Single substitutions in a minibinder against a DUF2493 domain

The target was a DUF2493 domain-containing protein from Planctomycetaceae, and the binder was a 75-residue design with four helices. The structures and the effects on binding described here are predictions drawn from computer models, and none was measured.

Target sequence: MRVLITGGRNFDNHELLETTLDAVHASAPLSVLIHGAANGADTLAGEWASRNGIEVVACPADWKRYGRAAGPIRNRAMFDLAPDLLVAFPGGKGTADMISAAEQKEIPIRHA

Starting design: QSEAELEALRKEYSYIMEVLSNPNVLEWVVEGDPDGEGADAENEEEYEGAIFQSEEELVALLQKRLEELIRLMQQ

Computed backbone of the complex, before any changes:
């Protein structure tokens, strides 16, 4: 299963992240974890995937090329990596944008 | 020039168009990072430069990239 992650840049709840991703992985093993390369949830999820031997695809925003639109543009690009599930941790407007995009593309969402 | 390269250019064009055509996304983007969370340390200077853009500067930047994409796809 290809899993896309979103969550706040200040998200630091290791226990919630590990419990959630362990449960998802146990029900349907992850082959790839995709995240936006931000601080917070993205970083914690990438570390979890590495500890579990899961391939990580990190998608940094190109602030120099796109300015303040870099985040939303990167978010849309991540959906072309064919995620099967979005796992959404608590976050702000960037997380809300990812949830909205997943809904439009009919990608299942697990809210943590 | 390859088909894969052309497809990547078309996708980038579509992402930019999605941002420009969605008022909710544009409104969020114009506000910048209101939570003040910052970018990671490797991108901090580029991030700070981005959050000081006006809406007019942002739109001009994206339109310039769209024009460049059209030119590249025609090669």
């Amino acid at each position: 299963m290809r899993v896309l992650i979103t969550g706040g840049r200040n998200f630091d709840n290791h226990e919630l992240l590990e419990t959630t991703l362990d449960a998802v992985h146990a029900s349907a093993p992850l082959s790839v974890l995709i995240h936006g390369a931000a601080n917070g949830a993205d970083t914690l999820a990438g570390e979890w995937a590495s500890r579990n031997g899961i391939e990580v695809v990190a998608c940094p925003a190109d602030w120099k090329r796109y300015g303040r639109a870099a985040g939303p543009i990167r978010n849309r690009a991540m959906f072309d990596l064919a995620p099967d599930l979005l796992v959404a941790f608590p976050g702000g407007k960037g997380t809300a944008d990812m949830i909205s995009a997943a809904e439009q593309k009919e990608i299942p969402i697990r809210h943590a | 020039q390859s088909e894969a390269e052309l497809e990547a250019l078309r996708k980038e064009y579509s992402y930019i168009m999605e941002v420009l055509s969605n008022p909710n996304v544009l409104e969020w983007v114009v506000e910048g990072d209101p939570d003040g969370e910052g970018a990671d340390a490797e991108n901090e200077e580029e991030y700070e430069g981005a959050i000081f853009q006006s809406e007019e500067e942002l739109v001009a930047l994206l339109q310039k990239r769209l024009e460049e994409l059209i030119r590249l796809m025609q090669q």

The starting design lay across a helical stretch of the target running from W63 to D80. Binder helix 1 touched target R65, Y66, P72, I73, R76, A77 and D80. Helix 2 set binder W28 against target P72, K93, G94 and D97, and the long loop after it reached target R9. Helix 3 met target W63 and the loop at G67 and R68, while helix 4 rested on target R65, Y66 and A69. Each mutant carried one substitution in the binder and was compared with the baseline, the best design up to that point.

1. E46S replaced a helix 3 glutamate that only grazed target W63 and K64. Against the target, the mutant was predicted to perform on par with the baseline, and it was not kept. The serine made no lasting contact. The glutamate had probably contributed too little in this design for its removal to matter.

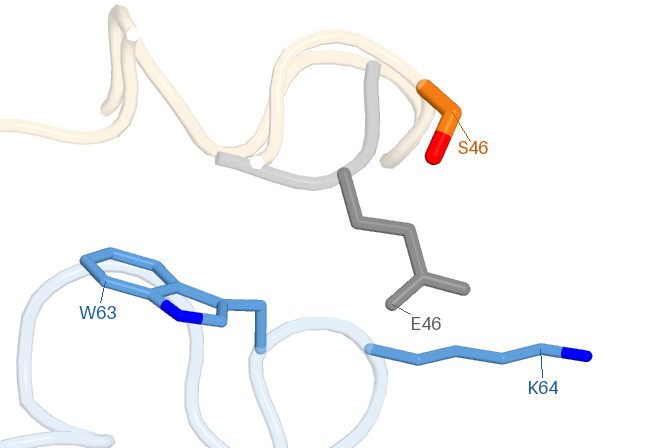
E46S beside target W63 and K64, with the old side chain in gray, the new one in orange and target residues in blue. These views use one predicted model apiece and draw its polar contacts as dashes; the discussion ignores those that don't recur across predictions.

2. E18Q removed the charge from a helix 1 glutamate that lay against target R76 and formed a salt bridge with it. In the model this amounted to a neutral substitution for binding, so the baseline stood. Glutamine, of nearly the same shape, still rested on R76 but could not form the ion pair. That salt bridge was apparently dispensable, as those exposed to water often are.

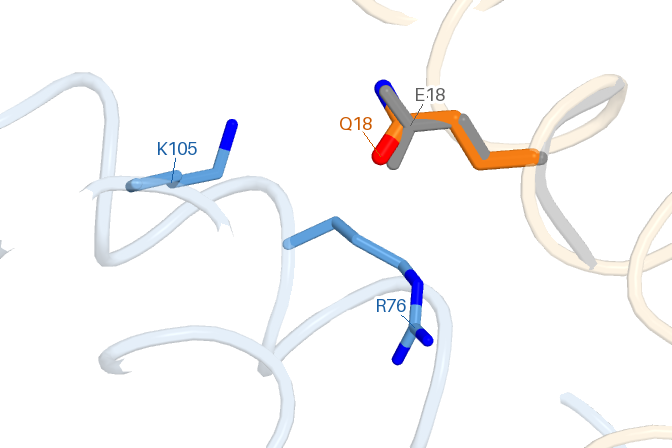
E18Q with target R76 and K105.

3. Y15Q replaced a helix 1 tyrosine that packed against target I73, R76, A77 and D80 and hydrogen-bonded to D80. With Y15Q, the binder was expected to bind more avidly, and it became the baseline. Glutamine gave up I73 but kept the D80 hydrogen bond and the packing on R76 and A77. Farther away, binder D33 reached target W63, and binder D35 met target K93 and the backbone of G94. A slimmer polar side chain may have suited this partly charged patch and let the binder settle differently.

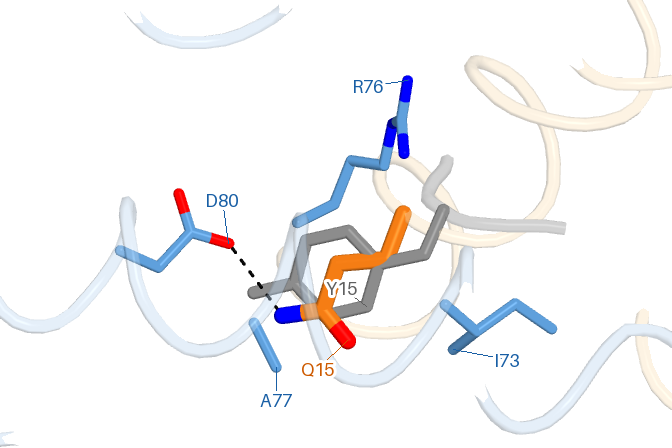
Y15Q with target I73, R76, A77 and D80.

4. K11V exchanged a helix 1 lysine resting on target D80 for valine. Its predicted effect was to weaken binding, and it was dropped. Valine still touched D80, but binder P34 and D35 came away from target K93. Although the lysine had formed no salt bridge, its positive charge was plausibly a better neighbor for an aspartate than a short, nonpolar branch.

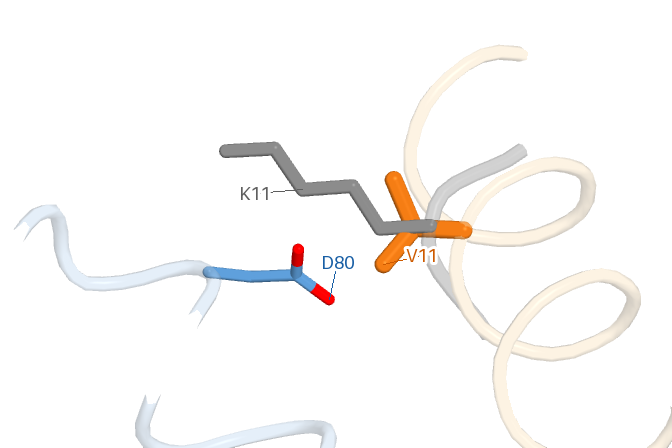
K11V with target D80.

5. L58Q altered a helix 4 leucine that just brushed target Y66, R68 and A69. The binder bearing L58Q outperformed the baseline in the prediction and replaced it, so later mutants carried Y15Q/L58Q. The glutamine hydrogen-bonded to the backbone of target Y66 and R68 and packed against G67 and R68. Binder I51 also regained a backbone hydrogen bond to target R68. The likely explanation was that this turn of the target offered backbone polar groups, which an amide can pair with and a leucine cannot.

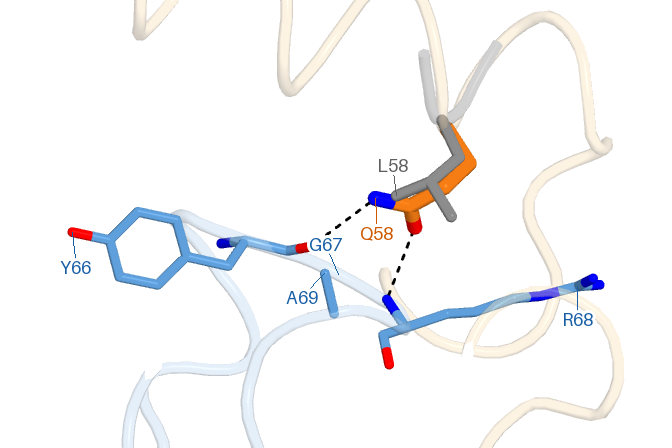
L58Q with target Y66, G67, R68 and A69.

6. I51D put aspartate in place of a helix 3 isoleucine that packed against target W63 and R68 and made a backbone hydrogen bond to R68. The mutant was computed to perform worse than the baseline and was set aside. The aspartate held no stable contact, and the binder shifted on the target. A nearby arginine was evidently not enough to favor an acid here, perhaps because the tryptophan ring and the arginine's hydrocarbon stem needed nonpolar cover.

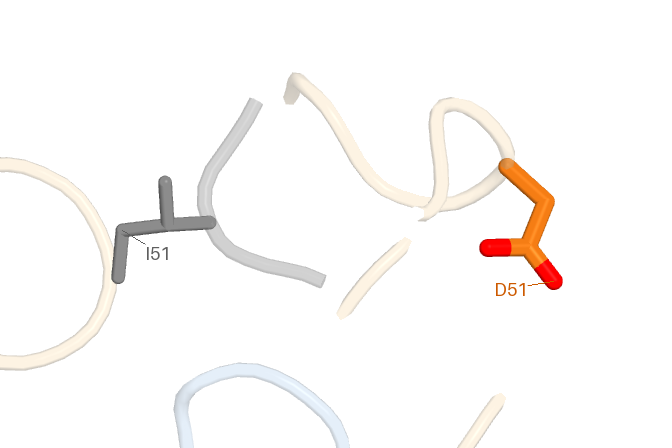
I51D, with the old binder superimposed on the new pose and no target residue near enough to draw.

7. E42P introduced proline at a position in the long loop that had no consistent contact with the target. It counted as a predicted downgrade to binding and was not kept. The proline did touch target W63, but binder D33 lost that same residue and binder D35 lost target G92. Proline restricts the backbone, so it may have bent the loop away from its more useful contacts.

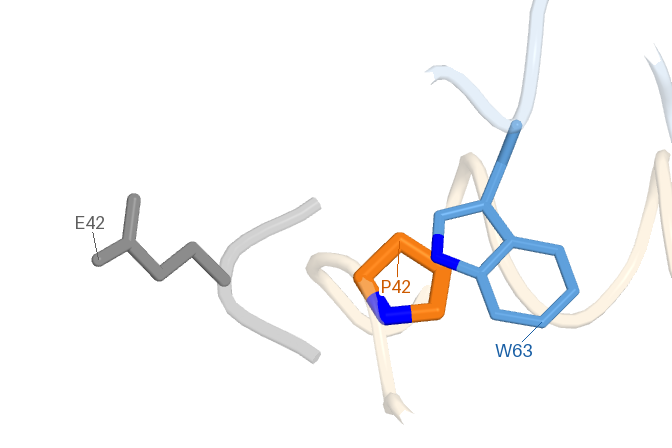
E42P with target W63, the old binder superimposed on the new pose.

8. L61F enlarged a helix 4 leucine that sat against target R65 and Y66. With L61F, the binder was expected to bind far less avidly, and the baseline stayed. Phenylalanine touched the same residues, so the contacts alone did not account for so large a drop. One possibility was that the broad, rigid ring fitted poorly into a space that suited leucine.

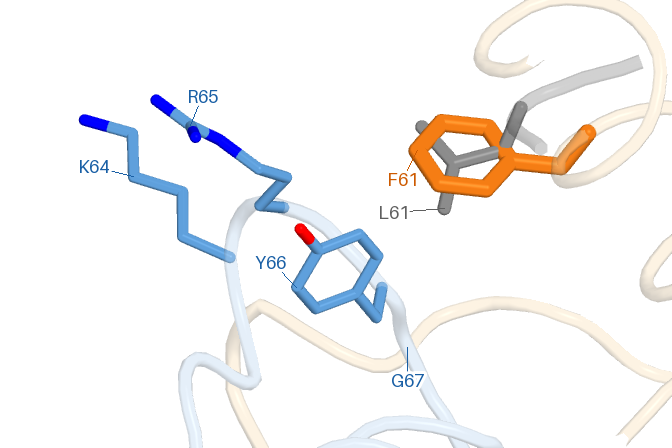
L61F with target K64, R65, Y66 and G67.

9. W28N replaced the helix 2 tryptophan that spanned target G71, P72, K93, G94 and D97. The substitution weakened modelled binding and was discarded. Asparagine reached only K93. Glycine and proline present surfaces on which a flat ring can lie closely, and a small amide presumably left most of that area uncovered.

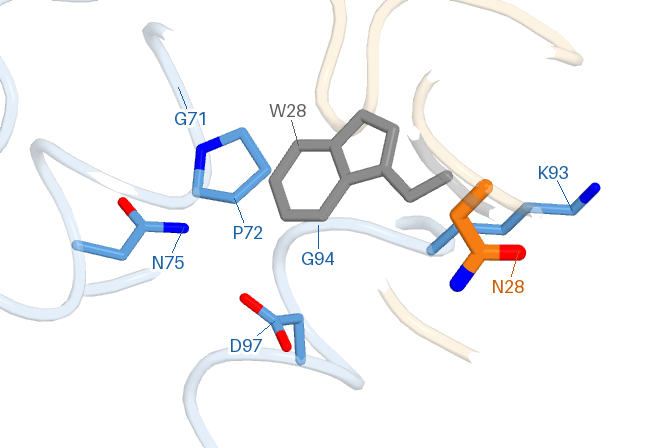
W28N with target G71, P72, N75, K93, G94 and D97.

10. A41P changed a loop alanine that had no regular partner on the target. The binder bearing A41P underperformed the baseline in the model and was not carried forward. The proline found no partner either, while binder D33 moved from target W63 to K93 and binder P34 lost K93. As at position 42, the cost probably came indirectly, through the shape of the loop.

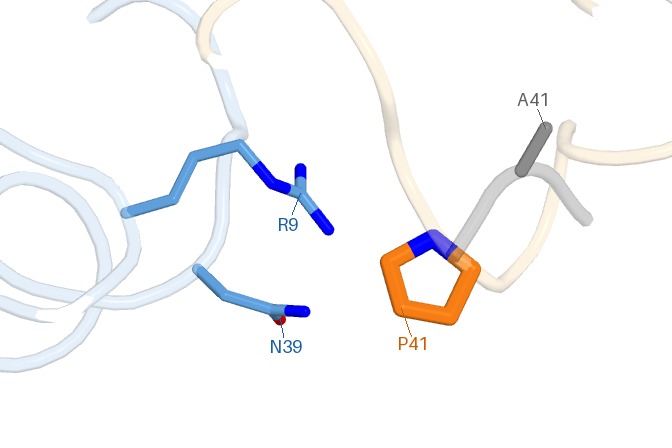
A41P with target R9 and N39.

11. E37D shortened a loop glutamate that packed against target A38 and W63 and formed a salt bridge with target R74. The mutant was predicted to fare worse than the baseline, which was retained. Aspartate preserved the salt bridge but lost the packing on A38 and W63. This suggested that charge was only part of the job, and that glutamate's extra methylene let it lie along the target while reaching the arginine.

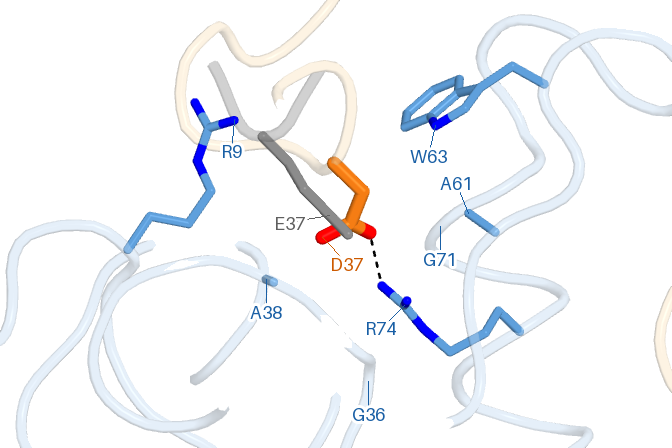
E37D with target R9, G36, A38, A61, W63, G71 and R74.

12. E46P returned to the helix 3 glutamate, which in the current baseline touched target K64 and formed a salt bridge with it. The prediction made this a downgrade to binding, and it was dropped. Proline had no sustained contact, and the binder's pose changed. Serine had been tolerated here, albeit in an earlier baseline, so disturbance of the helix by proline seemed a likelier cause than the missing charge alone.

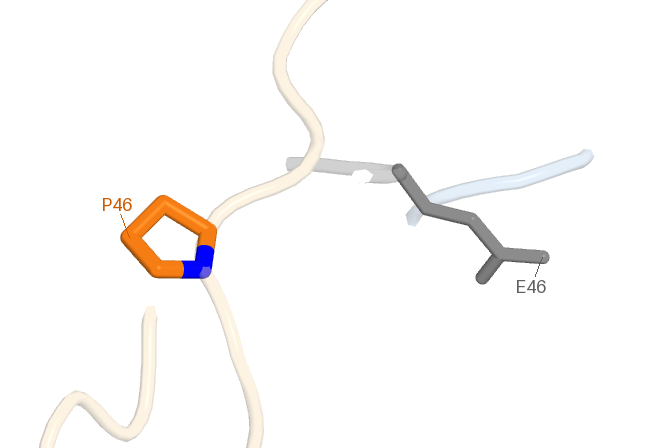
E46P, with the old binder overlaid on the new pose and no target residue close enough to show.

13. E12K reversed the charge of a helix 1 glutamate that formed a salt bridge with target R65 and both packed against and hydrogen-bonded to target Y66. With E12K, the binder was expected to hold the target less tightly, and the baseline was unchanged. Lysine kept only the packing on Y66. Binder E68 picked up a salt bridge to target R65, apparently without making up the loss. An acid probably suited position 12 because it could serve both the arginine and the tyrosine hydroxyl.

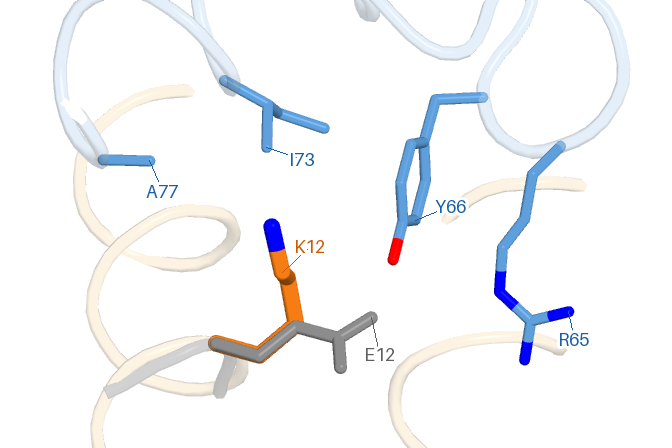
E12K with target R65, Y66, I73 and A77.

14. L61Y placed tyrosine where the helix 4 leucine met target R65 and Y66. Its computed effect was to weaken binding greatly, and it was not kept. The tyrosine touched target R65 and hydrogen-bonded to its backbone, but no longer packed against Y66, and binder E12 lost its salt bridge to target R65. Together with L61F, this suggested that an aromatic ring was too bulky here, even with a new hydrogen bond.

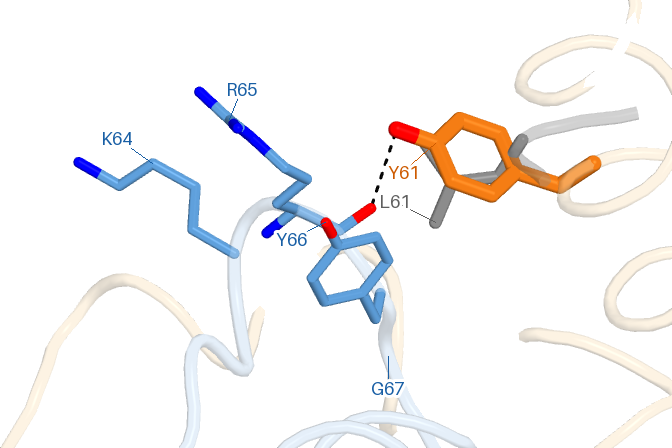
L61Y with target K64, R65, Y66 and G67.

15. F52V shrank a helix 3 phenylalanine that made only glancing contact with target R68. The binder bearing F52V fell short of the baseline in the prediction and was set aside. Valine skimmed R68 in much the same way, so the direct contacts did not explain the result. The ring may have supported the binder's own fold, or valine may have been less suited to the helix.

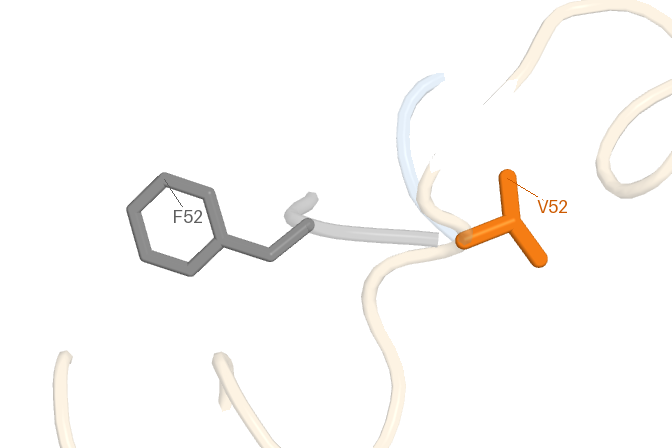
F52V, with the old binder superimposed on the new pose and no target residue within drawing range.

16. D35S replaced a loop aspartate that lay against target G92 and K93 and hydrogen-bonded to the backbone of K93 and G94. In the model the mutant performed worse than the baseline, and it was discarded. Those contacts vanished, leaving the serine with a backbone hydrogen bond to target R9, and binder E31 lost its salt bridge to target K93. A carboxylate can accept hydrogen bonds from neighboring backbone amides, an anchoring role that serine seemed unable to fill.

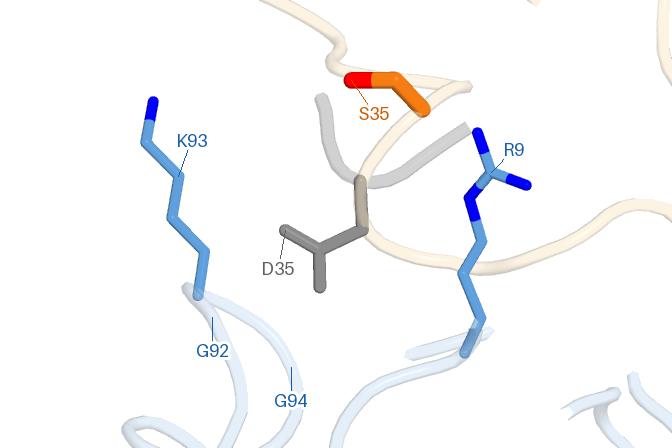
D35S with target R9, G92, K93 and G94.

17. L61D put a small, charged residue in place of the leucine that rested on target R65 and Y66. It was a large predicted downgrade to binding, and the baseline stood. Aspartate made no persistent contact, despite the target arginine nearby. Since both aromatic rings had also fared much worse, the position appeared to need a nonpolar side chain of about leucine's size.

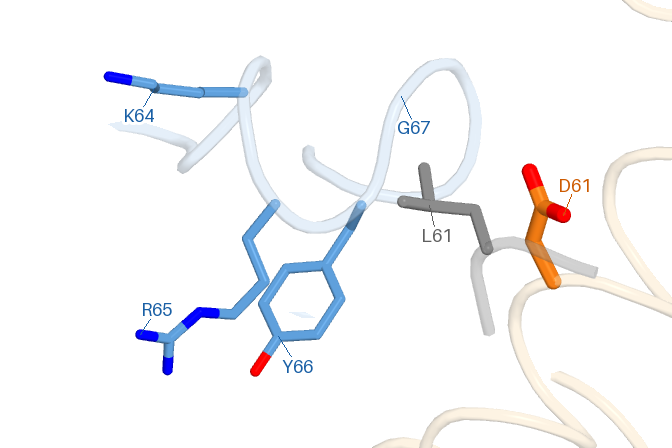
L61D with target K64, R65, Y66 and G67.

The best design overall was Y15Q/L58Q, which was predicted to bind better than the starting design and had a confidently modelled interface.

Final design: QSEAELEALRKEYSQIMEVLSNPNVLEWVVEGDPDGEGADAENEEEYEGAIFQSEEEQVALLQKRLEELIRLMQQ

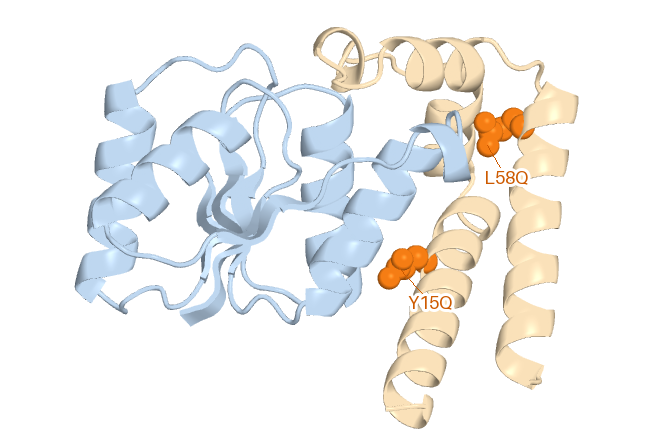
The whole final complex, with the target in pale blue, the binder in pale orange and the side chains that differ from the start as orange spheres.

For this target, the predictions favored nonpolar packing at a few binder positions: leucine at 61 against target R65 and Y66, isoleucine at 51 against target W63 and R68, and tryptophan at 28 across target G71, P72, K93 and G94. They favored glutamine at 58, where it paired with the backbone of target Y66 and R68, and at 15, facing target D80. Acids were preferred where they made several kinds of contact at once: binder E12 with target R65 and Y66, binder E37 with target R74, A38 and W63, and binder D35 with target G92 to G94. Lysine at 11 and phenylalanine at 52 were each preferred to valine, while glutamine at 18 and serine at 46 made little difference in the starting design.

The predictions disfavored proline at binder positions 41, 42 and 46, a positive charge at 12, shorter side chains at 28, 35 and 37, and trading nonpolar packing for an acid merely because a target arginine lay close by. Most strongly of all, they disfavored an aromatic ring or an aspartate in place of binder L61.